Fitting a Minibinder to an Alcohol Dehydrogenase-Like Protein

A surface that mixes hydrophobic patches with charged side chains and exposed backbone poses a chemical problem: a binder has to cover the oily parts without stranding polar groups away from water. The site here belongs to an alcohol dehydrogenase-like C-terminal domain-containing protein from Actinomycetes, and the binder has 85 residues in three helices.

Target sequence: MSTETIAGAGMHVPLDQDVDPVLAATLEPIATGTNGARQTGIGAGEGALVTGAGPIGLGAVVELVARGADPIVVSDPSAIRREIALAYGATVAVDPRETDPVAVWRDLAGGKRLHVVEASGARLLSDLIASVPPHTVISVVGANAEPEAIRTMTAVVNNITLKFVCGPVYGETRYEGVWRAYEHLRAGRYDPALMVTAYTGLAGARAAFEALRPRDGATEQVKILILPDLDTDELLTPQQAGFASALHATSS

Starting binder: GGKEIKRLLAILINQLFDFAQQFIQFSDDDEKLEKYLDKIEKIFEKFKEFVKKYPKNPGPDVIKDVEKLLEKTEDFLIEVLEEFI

Predicted structure:
């Protein structure tokens, strides 16, 4: 049985014996962020804004760096998420509750075109359309169950592109995002140990969902890994969980 | 071997969790949220039973059980998409 046969849930990982099972579990959000960044059409030296620095937004940062984007501005209310975005190669990371990320990007970019990856799902499209410069491409990978109204006249006048991007489950090139994320992992372009802020077992799913719900727009967690062999319902730090293999990817 | 099955389980479990989290993190419908959390927990109980039964050396029965887990994961993903579209 191959992983390709089992991939009805939209995640395909090659049968490569080198990849730690824990690290392989981080590939889906990286793949989704990679697809989001790719769909902006950004070229080397062009500027980017990533809204939301959860695992998907971090995946977008990794891909944007690999494409030579400059500057890369990241926006997230969570301090830990901003820290990790910088470690993954963002130029700056801002708290949108205190600082307008489009204004920061404008000050750094010197007239470059803006490419946006909206990875938060926090219903930012109307605000982004109102604030981004003309000809901005907004790649939308963040999901929200609630509808969001947009002002189409503003988008028309400014030639704004909205591009809705599904992850690998519904992507046009089913395996490309996952293969690209795997390439990033093998090449050491991101440190998955930094992204994984907690571990729990199958019994800890509710605790993990609760910890990831935003509190005043922010959360103290980034990626929580659910491990089938870990017998706990508590959220453990990497140190408490003792996962040396998940921590082998040190900052070097 | 067992290492490959463990990798597959971790991928499926976390893919389901990540997908569900992405859609429900902003929900303000407590009844829908609780319904989907219950479904996720039921699926996770199936993963737990699987891990308990086949911790190391998968036989032919593992293929059938993995196919069931995949089917339930797909059904859940489809249900979430239909509910939120």
């Amino acid at each position: 049985m191959s992983t390709e046969t089992i991939a009805g849930a939209g995640m395909h990982v090659p049968l490569d014996q080198d990849v730690d099972p824990v690290l392989a579990a981080t590939l889906e959000p990286i793949a989704t962020g990679t697809n989001g960044a790719r769909q902006t059409g950004i070229g080397a030296g062009e500027g980017a804004l990533v809204t939301g620095a959860g695992p998907i937004g971090l995946g977008a940062v990794v891909e944007l760096v690999a494409r030579g984007a400059d500057p890369i501005v990241v926006s997230d209310p969570s301090a830990i998420r901003r820290e990790i975005a910088l470690a993954y190669g963002a130029t700056v990371a801002v708290d949108p509750r205190e600082t307008d990320p489009v204004a920061v990007w404008r000050d750094l970019a010197g007239g470059k075109r803006l490419h946006v990856v909206e990875a938060s799902g926090a219903r930012l499209l109307s605000d982004l359309i109102a604030s981004v410069p003309p000809h901005t491409v907004i790649s939308v990978v963040g999901a929200n169950a609630e509808p969001e109204a947009i002002r189409t006249m503003t988008a028309v006048v400014n030639n704004i592109t909205l591009k809705f991007v599904c992850g690998p489950v519904y992507g046009e090139t089913r395996y490309e995002g996952v293969w690209r994320a795997y390439e990033h992992l093998r090449a050491g372009r991101y440190d998955p140990a930094l992204m994984v802020t907690a571990y729990t077992g199958l019994a800890g799913a509710r605790a993990a969902f609760e910890a990831l719900r935003p509190r005043d727009g922010a959360t103290e967690q980034v990626k929580i890994l659910i491990l089938p062999d870990l017998d706990t319902d508590e959220l453990l730090t990497p140190q408490q969980a003792g996962f040396a293999s998940a921590l082998h990817a040190t900052s070097s | 071997g067992g290492k490959e099955i463990k990798r597959l389980l971790a991928i499926l479990i976390n893919q389901l969790f990540d997908f569900a989290q992405q859609f429900i993190q902003f929900s303000d419908d407590d009844e829908k949220l609780e319904k989907y959390l219950d479904k996720i927990e039921k699926i996770f109980e199936k993963f737990k039973e699987f891990v308990k039964k086949y911790p190391k050396n998968p036989g032919p029965d593992v293929i059938k059980d993995v196919e069931k887990l995949l089917e339930k994961t797909e059904d859940f993903l489809i249900e979430v998409l239909e509910e939120f579209i």

All structures and binding outcomes here are computed predictions, not measurements. Each variant makes one or more edits to the working design, meaning the best binder so far.

The first variant puts isoleucine in place of Ala10, which sits in helix 1 and only grazes the target's Pro21, Ala25 and Pro228. It is predicted to bind better and becomes the working design. Ile10 rests against the target's Leu227 and Pro228, probably filling hydrophobic space that a methyl group leaves open. Elsewhere, binder Phe23 gains a backbone hydrogen bond with target Ala145, while binder Ala20 and Ile40 lose touch with target Phe209.

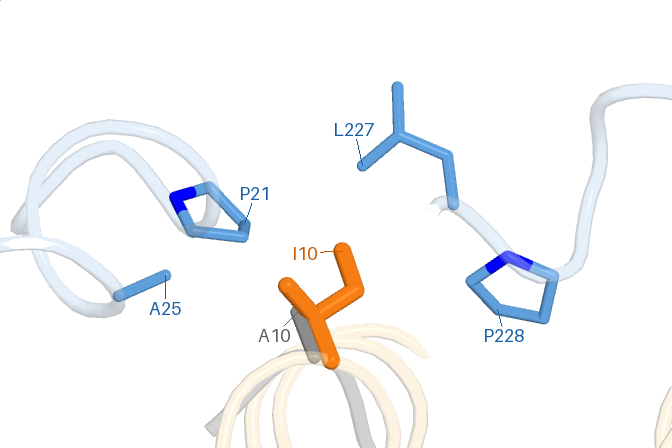
Isoleucine (orange) in place of Ala10 (gray), with the target's Pro21, Ala25, Leu227 and Pro228 in blue. Throughout, dashed lines are the polar contacts of just the one model drawn; some don't hold up in repeat predictions, and the text doesn't count them.

Next comes lysine in place of Asn14, a helix 1 residue that lies against the target's Leu225 and Ile226 and hydrogen bonds to the latter's backbone. The modelled interaction gets far weaker, so Asn14 stays. The lysine forms a salt bridge with target Glu28 but sits near the positive Lys223, and the binder shifts. Losing the backbone bond and crowding like charges probably cost more than the new ion pair returns.

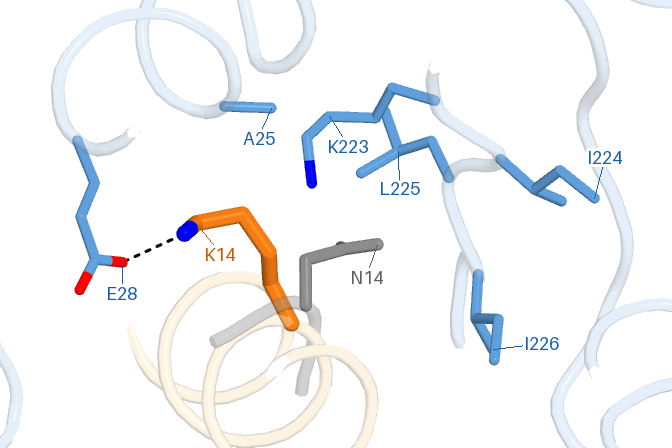
Lysine in place of Asn14, near the target's Glu28, Lys223, Leu225 and Ile226.

Asparagine in place of Arg7 is paired with serine in place of Thr73. Arg7, in helix 1, leans on target Pro21, while Thr73, in helix 3, has no steady partner. The prediction hardly changes, and neither edit is kept. Asparagine still reaches Pro21, which suggests that this contact needs neither a long side chain nor a charge.

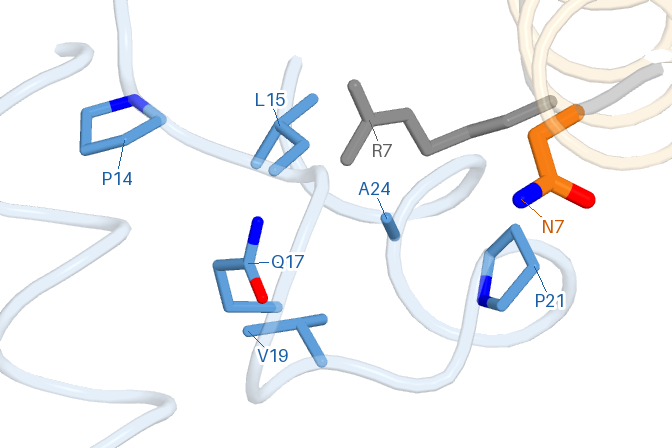
Asparagine in place of Arg7, near the target's Leu15, Pro21 and Ala24.

Another pair puts lysine in place of Asp28, a loop residue with no lasting target contact, and methionine in place of Leu77, which brushes target Ile6 from helix 3. This variant comes out ahead in the prediction, and both edits are carried forward. Lys28 only skims target Glu146, and Met77 does the same at target Val169. Reversing the charge near a glutamate may help, as may a more flexible hydrophobic chain, but such faint contacts neither explain the gain nor assign it to one edit.

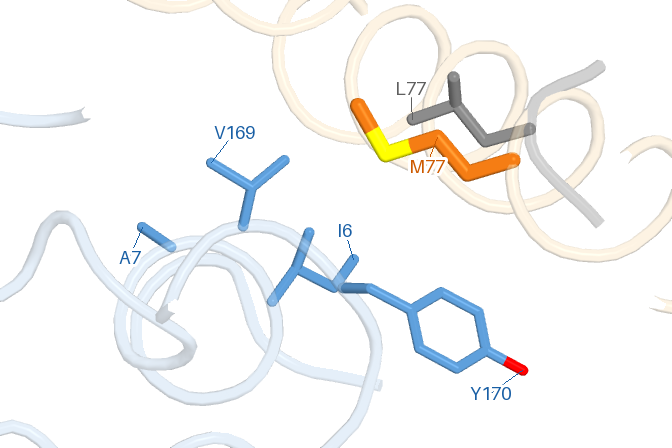
Methionine in place of Leu77, near the target's Ile6, Ala7, Val169 and Tyr170.

Three edits now come together: glycine in place of Ile13, leucine in place of Asn14 and isoleucine in place of Leu70. In helix 1, Ile13 nestles among the target's Leu202, Ile226 and Pro228, and Asn14 bonds to the target backbone. Leu70, in helix 3, touches target Ala7. The calculation strongly disfavors the variant, and it is dropped. No reliable bound arrangement emerges, so there are no new contacts to read. Glycine removes a hydrophobic side chain and tends to loosen helices, and leucine cannot replace an amide's hydrogen bond. Either could contribute.

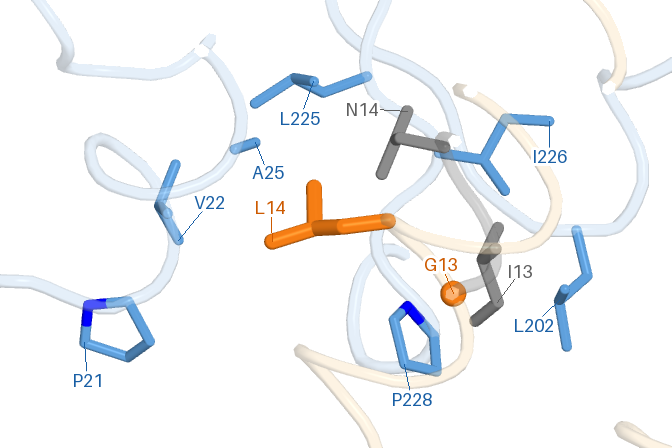
Leucine in place of Asn14 and glycine in place of Ile13, near the target's Leu202, Leu225, Ile226 and Pro228.

Arginine in place of Gln15 changes a helix 1 residue that lies against target Glu28. By the model, the variant is about as likely to bind as the working design, which stays unchanged. The arginine makes a salt bridge with Glu28 and a hydrogen bond to the backbone of target Ile6. It also approaches the target's Arg174, and repulsion there may offset the gains.

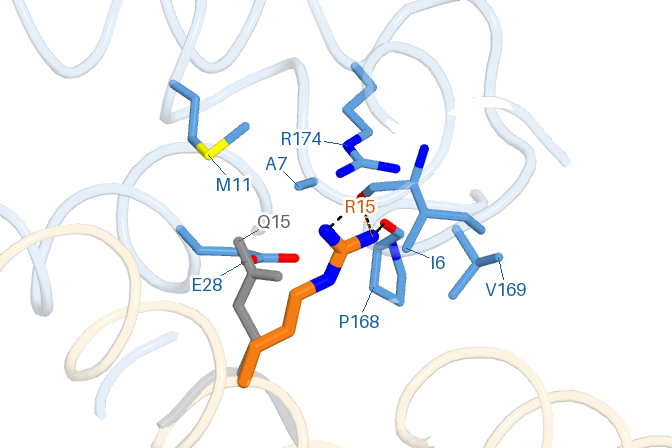
Arginine in place of Gln15, near the target's Ile6, Glu28 and Arg174.

In helix 3, tryptophan goes in place of Leu70, the neighbor of target Ala7. Predicted binding stays level, and leucine is retained. The larger ring keeps that contact and extends to target Met11, so covering more surface here appears to bring little by itself.

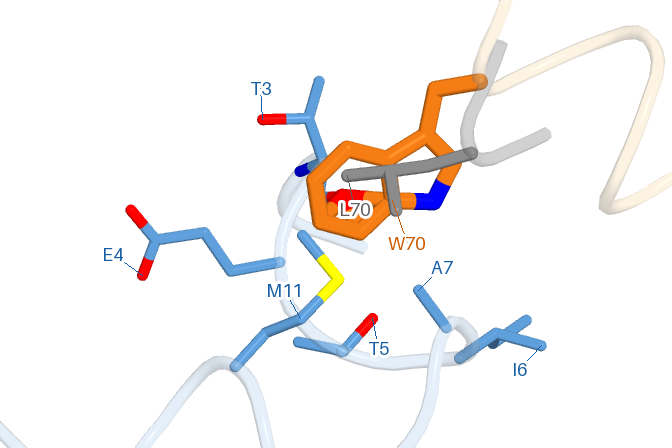
Tryptophan in place of Leu70, near the target's Ile6, Ala7 and Met11.

The following variant has asparagine in place of Phe26, a loop residue whose ring lies over the target's Gly121, Ala122 and Asn144. The calculation has no clear preference, so Phe26 remains. Asparagine makes only glancing contacts in the same area. Since the lost packing goes unpenalized, this ring is probably not a main anchor.

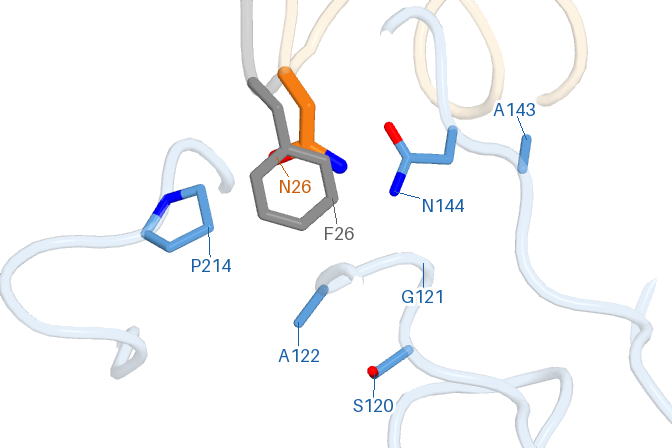
Asparagine in place of Phe26, near the target's Gly121, Ala122, Asn144 and Pro214.

Leucine in place of Gln21 is combined with alanine in place of both Lys28 and Phe84. Gln21, in helix 1, meets the target's Phe209 and Leu212, Lys28 skims target Glu146, and Phe84, in helix 3, covers target Ala145. The variant comes out even in the prediction and is set aside. Leucine keeps both of glutamine's partners, while the alanines touch little or nothing. All three positions seem tolerant, although opposing effects could be cancelling.

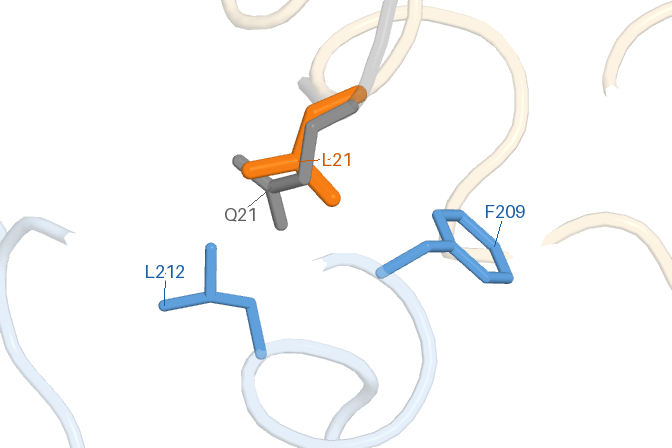
Leucine in place of Gln21, beside the target's Phe209 and Leu212.

Methionine in place of Phe84 changes only the side chain over target Ala145. The modelled interaction is about as strong as before, and the edit is not adopted. Methionine settles on the same alanine, suggesting that an aromatic ring is optional at this edge.

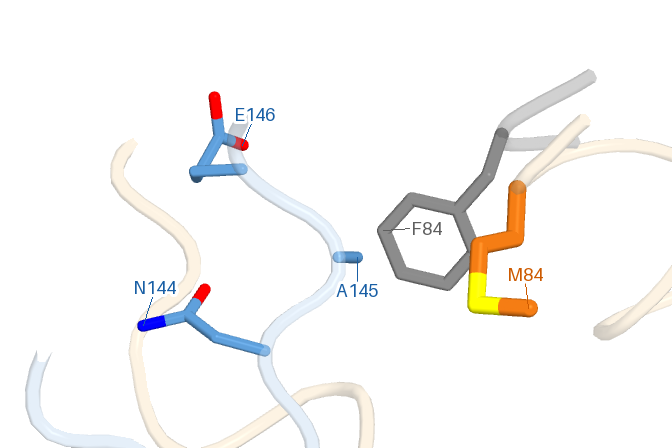
Methionine in place of Phe84, near the target's Asn144, Ala145 and Glu146.

Arginine in place of Gln15 returns, now with tyrosine in place of Gln22 and isoleucine in place of Leu33. In helix 1, Gln15 touches target Glu28 and Gln22 touches target Ala143, while Leu33, in helix 2, grazes target Arg213. The calculation favors this variant, and all three edits enter the working design.

Arg15 again pairs with target Glu28 close to Arg174, and now hydrogen bonds to the target backbone at Ala7 and Ala9. Tyr22 fits against the target's Ile56, Ala143 and Pro168 and bonds to the backbone of its Val141. Ile33 reaches target Phe209, and the binder's unedited Phe19 and Leu81 gain contacts around target Val169. Tyrosine plausibly suits its spot by offering both a ring for packing and a hydroxyl for bonding. Because arginine alone makes no clear difference, the gain probably needs at least one of the other edits, though their shares cannot be separated.

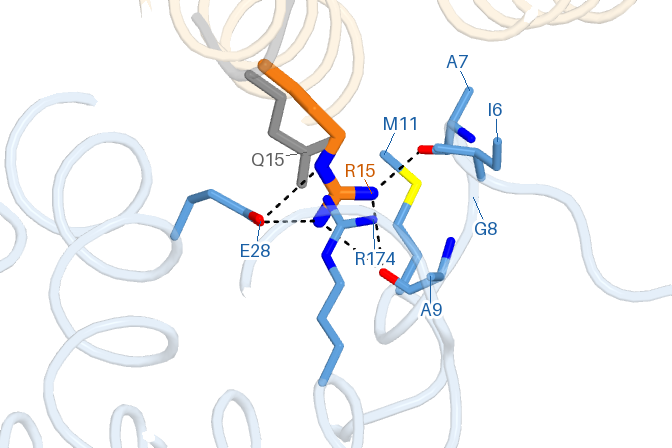
Arginine in place of Gln15, near the target's Ala7, Ala9, Glu28 and Arg174.

Near the start of helix 1, leucine goes in place of Glu4, which hydrogen bonds to target Gln17. The variant is predicted to bind about equally well, so Glu4 stays. Leucine gives up the bond and leans on target Leu15, apparently an even trade of a polar contact for a hydrophobic one.

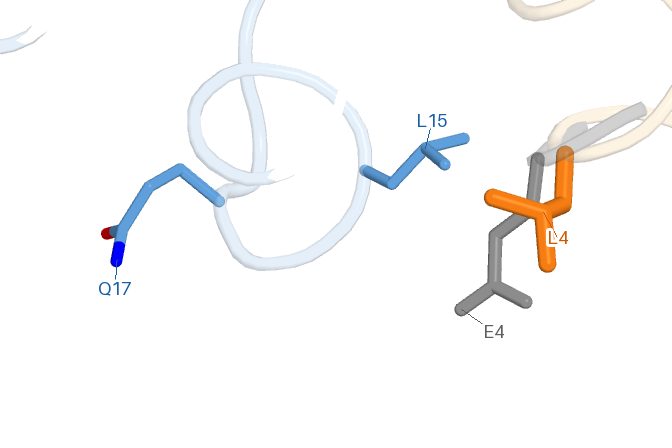
Leucine in place of Glu4, beside the target's Leu15 and Gln17.

The next variant carries leucine in place of both Ile13 and Phe23 in helix 1. Ile13 contacts the target's Leu202, Ile226 and Pro228, and Phe23 rests on target Val169. It falls behind in the prediction and is discarded. Leu13 keeps the same partners, but Leu23 loses Val169. Nearby, binder Phe19 comes away from the target's Pro168 and Val169, and binder Tyr22 loses its backbone hydrogen bond. The pattern points toward the missing ring, though a poorer fit at position 13 cannot be excluded.

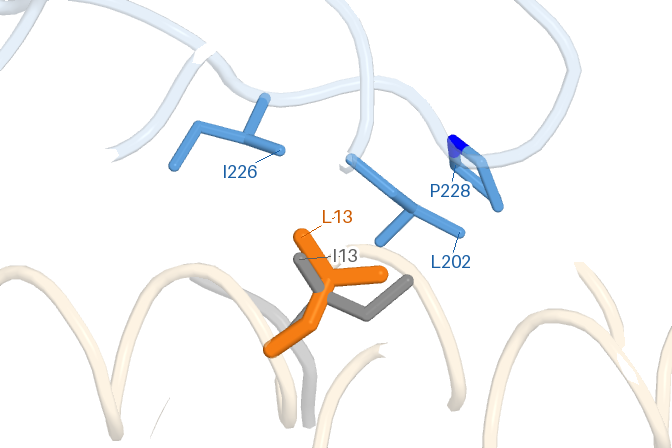
Leucine in place of Ile13, among the target's Leu202, Ile226 and Pro228.

Tyrosine in place of both Phe17 and Phe44 adds a hydroxyl to each ring. From helix 1, Phe17 contacts the target's Ala205, Ala208, Phe209, Leu212 and Ile226. From helix 2, Phe44 contacts the target's Leu202, Ala205 and Ile226. Modelled binding is essentially unchanged, and the phenylalanines remain. Tyr17 hydrogen bonds to the target backbone at Ala208 and Phe209 but loses Leu212, while Tyr44 loses Ala205. The new bonds may just repay the lost packing and the cost of taking hydroxyls out of water.

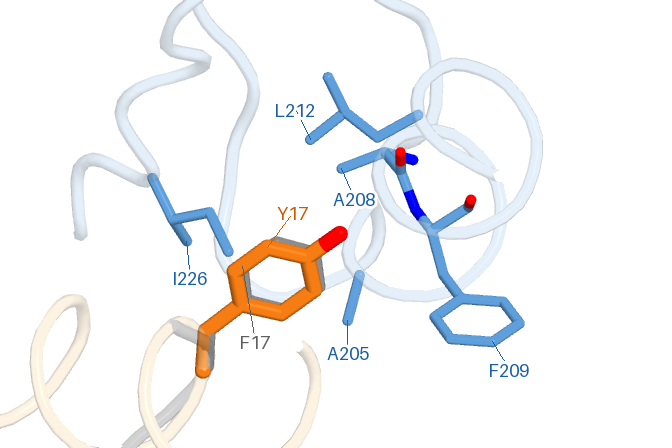
Tyrosine in place of Phe17, among the target's Ala205, Ala208, Phe209, Leu212 and Ile226.

Glutamate in place of Asp30 lengthens a helix 2 side chain that scarcely reaches target Arg213. The variant is neither favored nor disfavored by the calculation and is not kept. Glutamate does form a salt bridge with the arginine, but competition from water may leave such a pair worth little.

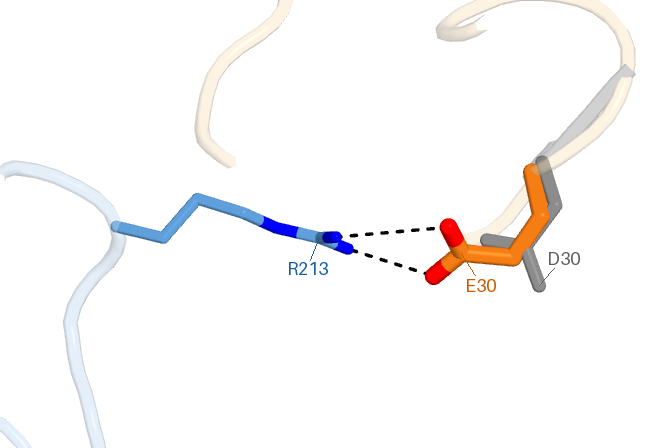
Glutamate in place of Asp30, beside the target's Arg213.

Back in the loop, valine goes in place of Lys28, which lightly touches target Glu146. The prediction holds steady, so lysine stays. Valine sits against Glu146, while binder Phe19 loses contact with target Val169. Together with the earlier alanine, this suggests that position 28 does not need a positive charge.

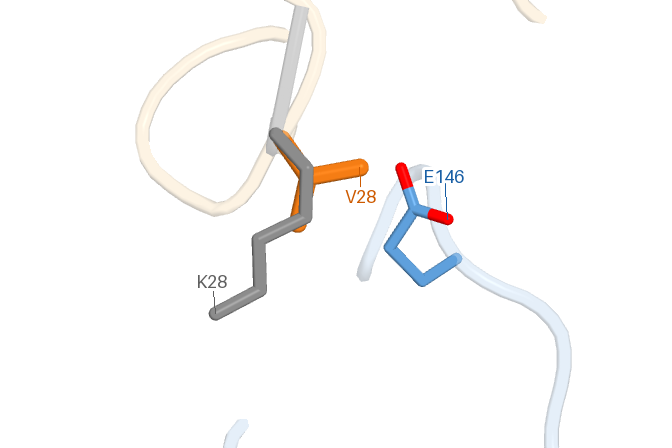
Valine in place of Lys28, beside the target's Glu146.

Two edits in helix 2 put aspartate in place of Glu45, which has no regular target contact, and isoleucine in place of Phe47, which presses on target Leu202. By the model, this variant is less likely to bind, and both edits are dropped. Ile47 still touches Leu202, but the binder's Phe19 and Tyr22 lose target Pro168. A smaller side chain at 47, or aspartate's weaker preference for helices, might alter how the bundle sits, but the local contacts do not settle the cause.

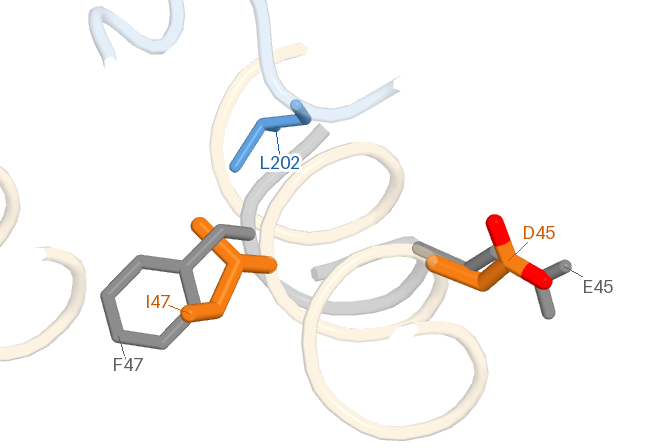
Isoleucine in place of Phe47 and aspartate in place of Glu45, with the target's Leu202.

Aspartate in place of Glu74 shortens a helix 3 residue that lies along the target's Thr5 and Ile6 and hydrogen bonds to its backbone at Ile6 and Ala7. Predicted binding is much the same, and Glu74 is retained. Aspartate loses the packing against Ile6 but preserves the backbone bonds, which may be why either acid serves.

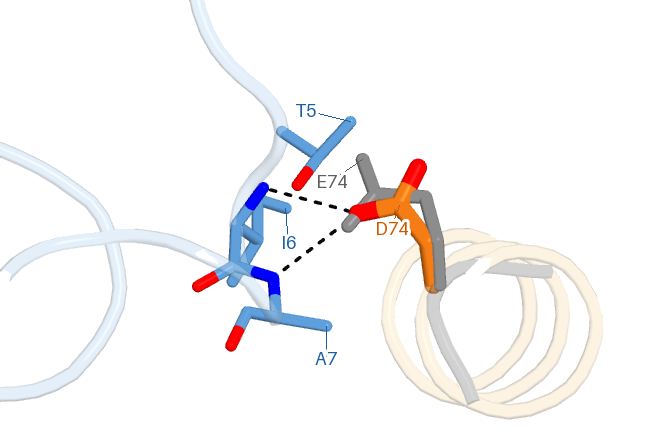
Aspartate in place of Glu74, near the target's Thr5, Ile6 and Ala7.

The best design overall is the working design carrying Ile10, Arg15, Tyr22, Lys28, Ile33 and Met77. It is predicted to bind far better than the starting binder, and its interface is modelled with confidence.

Final binder: GGKEIKRLLIILINRLFDFAQYFIQFSKDDEKIEKYLDKIEKIFEKFKEFVKKYPKNPGPDVIKDVEKLLEKTEDFMIEVLEEFI

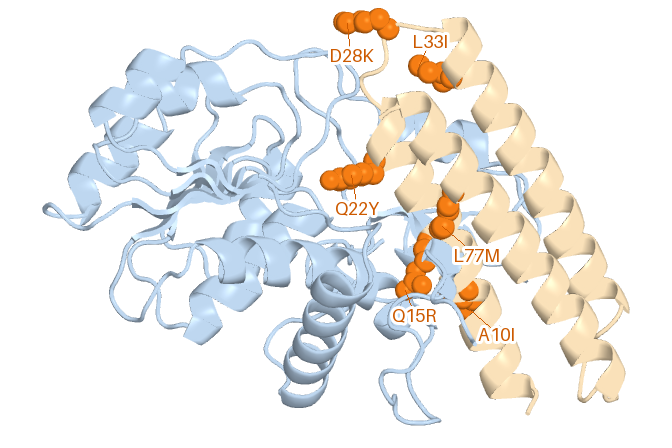
The final complex, with the target in pale blue, the binder in pale orange and the side chains that differ from the start as orange spheres.

Against this target, the predictions favor a hydrophobic face centered on binder helix 1. Position 10 does better with isoleucine than alanine beside the target's Leu227 and Pro228. The binder's Ile13, Phe17, Phe44 and Phe47 cover the patch around the target's Leu202, Phe209 and Ile226, with tyrosine tolerated at 17 and 44. Within this face, position 14 appears to need a small amide that can bond to the backbone of target Ile226.

The predictions also favor a combination of arginine at 15 by target Glu28, tyrosine at 22 by the target's Val141 and Pro168, and isoleucine at 33 on target Phe209. Lysine at 28 and methionine at 77 are favored as a pair, though neutral residues also serve at 28. Acidic binder residues complete the modelled interface: Asp18 pairs with target Lys223, Glu74 bonds to the target backbone, and Glu34, Asp38 and Glu41 surround target Arg206. The importance of those salt bridges is untested.

The changes to avoid, by the calculation, are lysine at 14 and the combinations that strip away Ile13 and Asn14 or replace the rings at 23 or 47. Edits tried at 4, 7, 26, 30 and 84 make little predicted difference, as does tryptophan at 70, so an extra contact at the margins is no assurance of better modelled binding.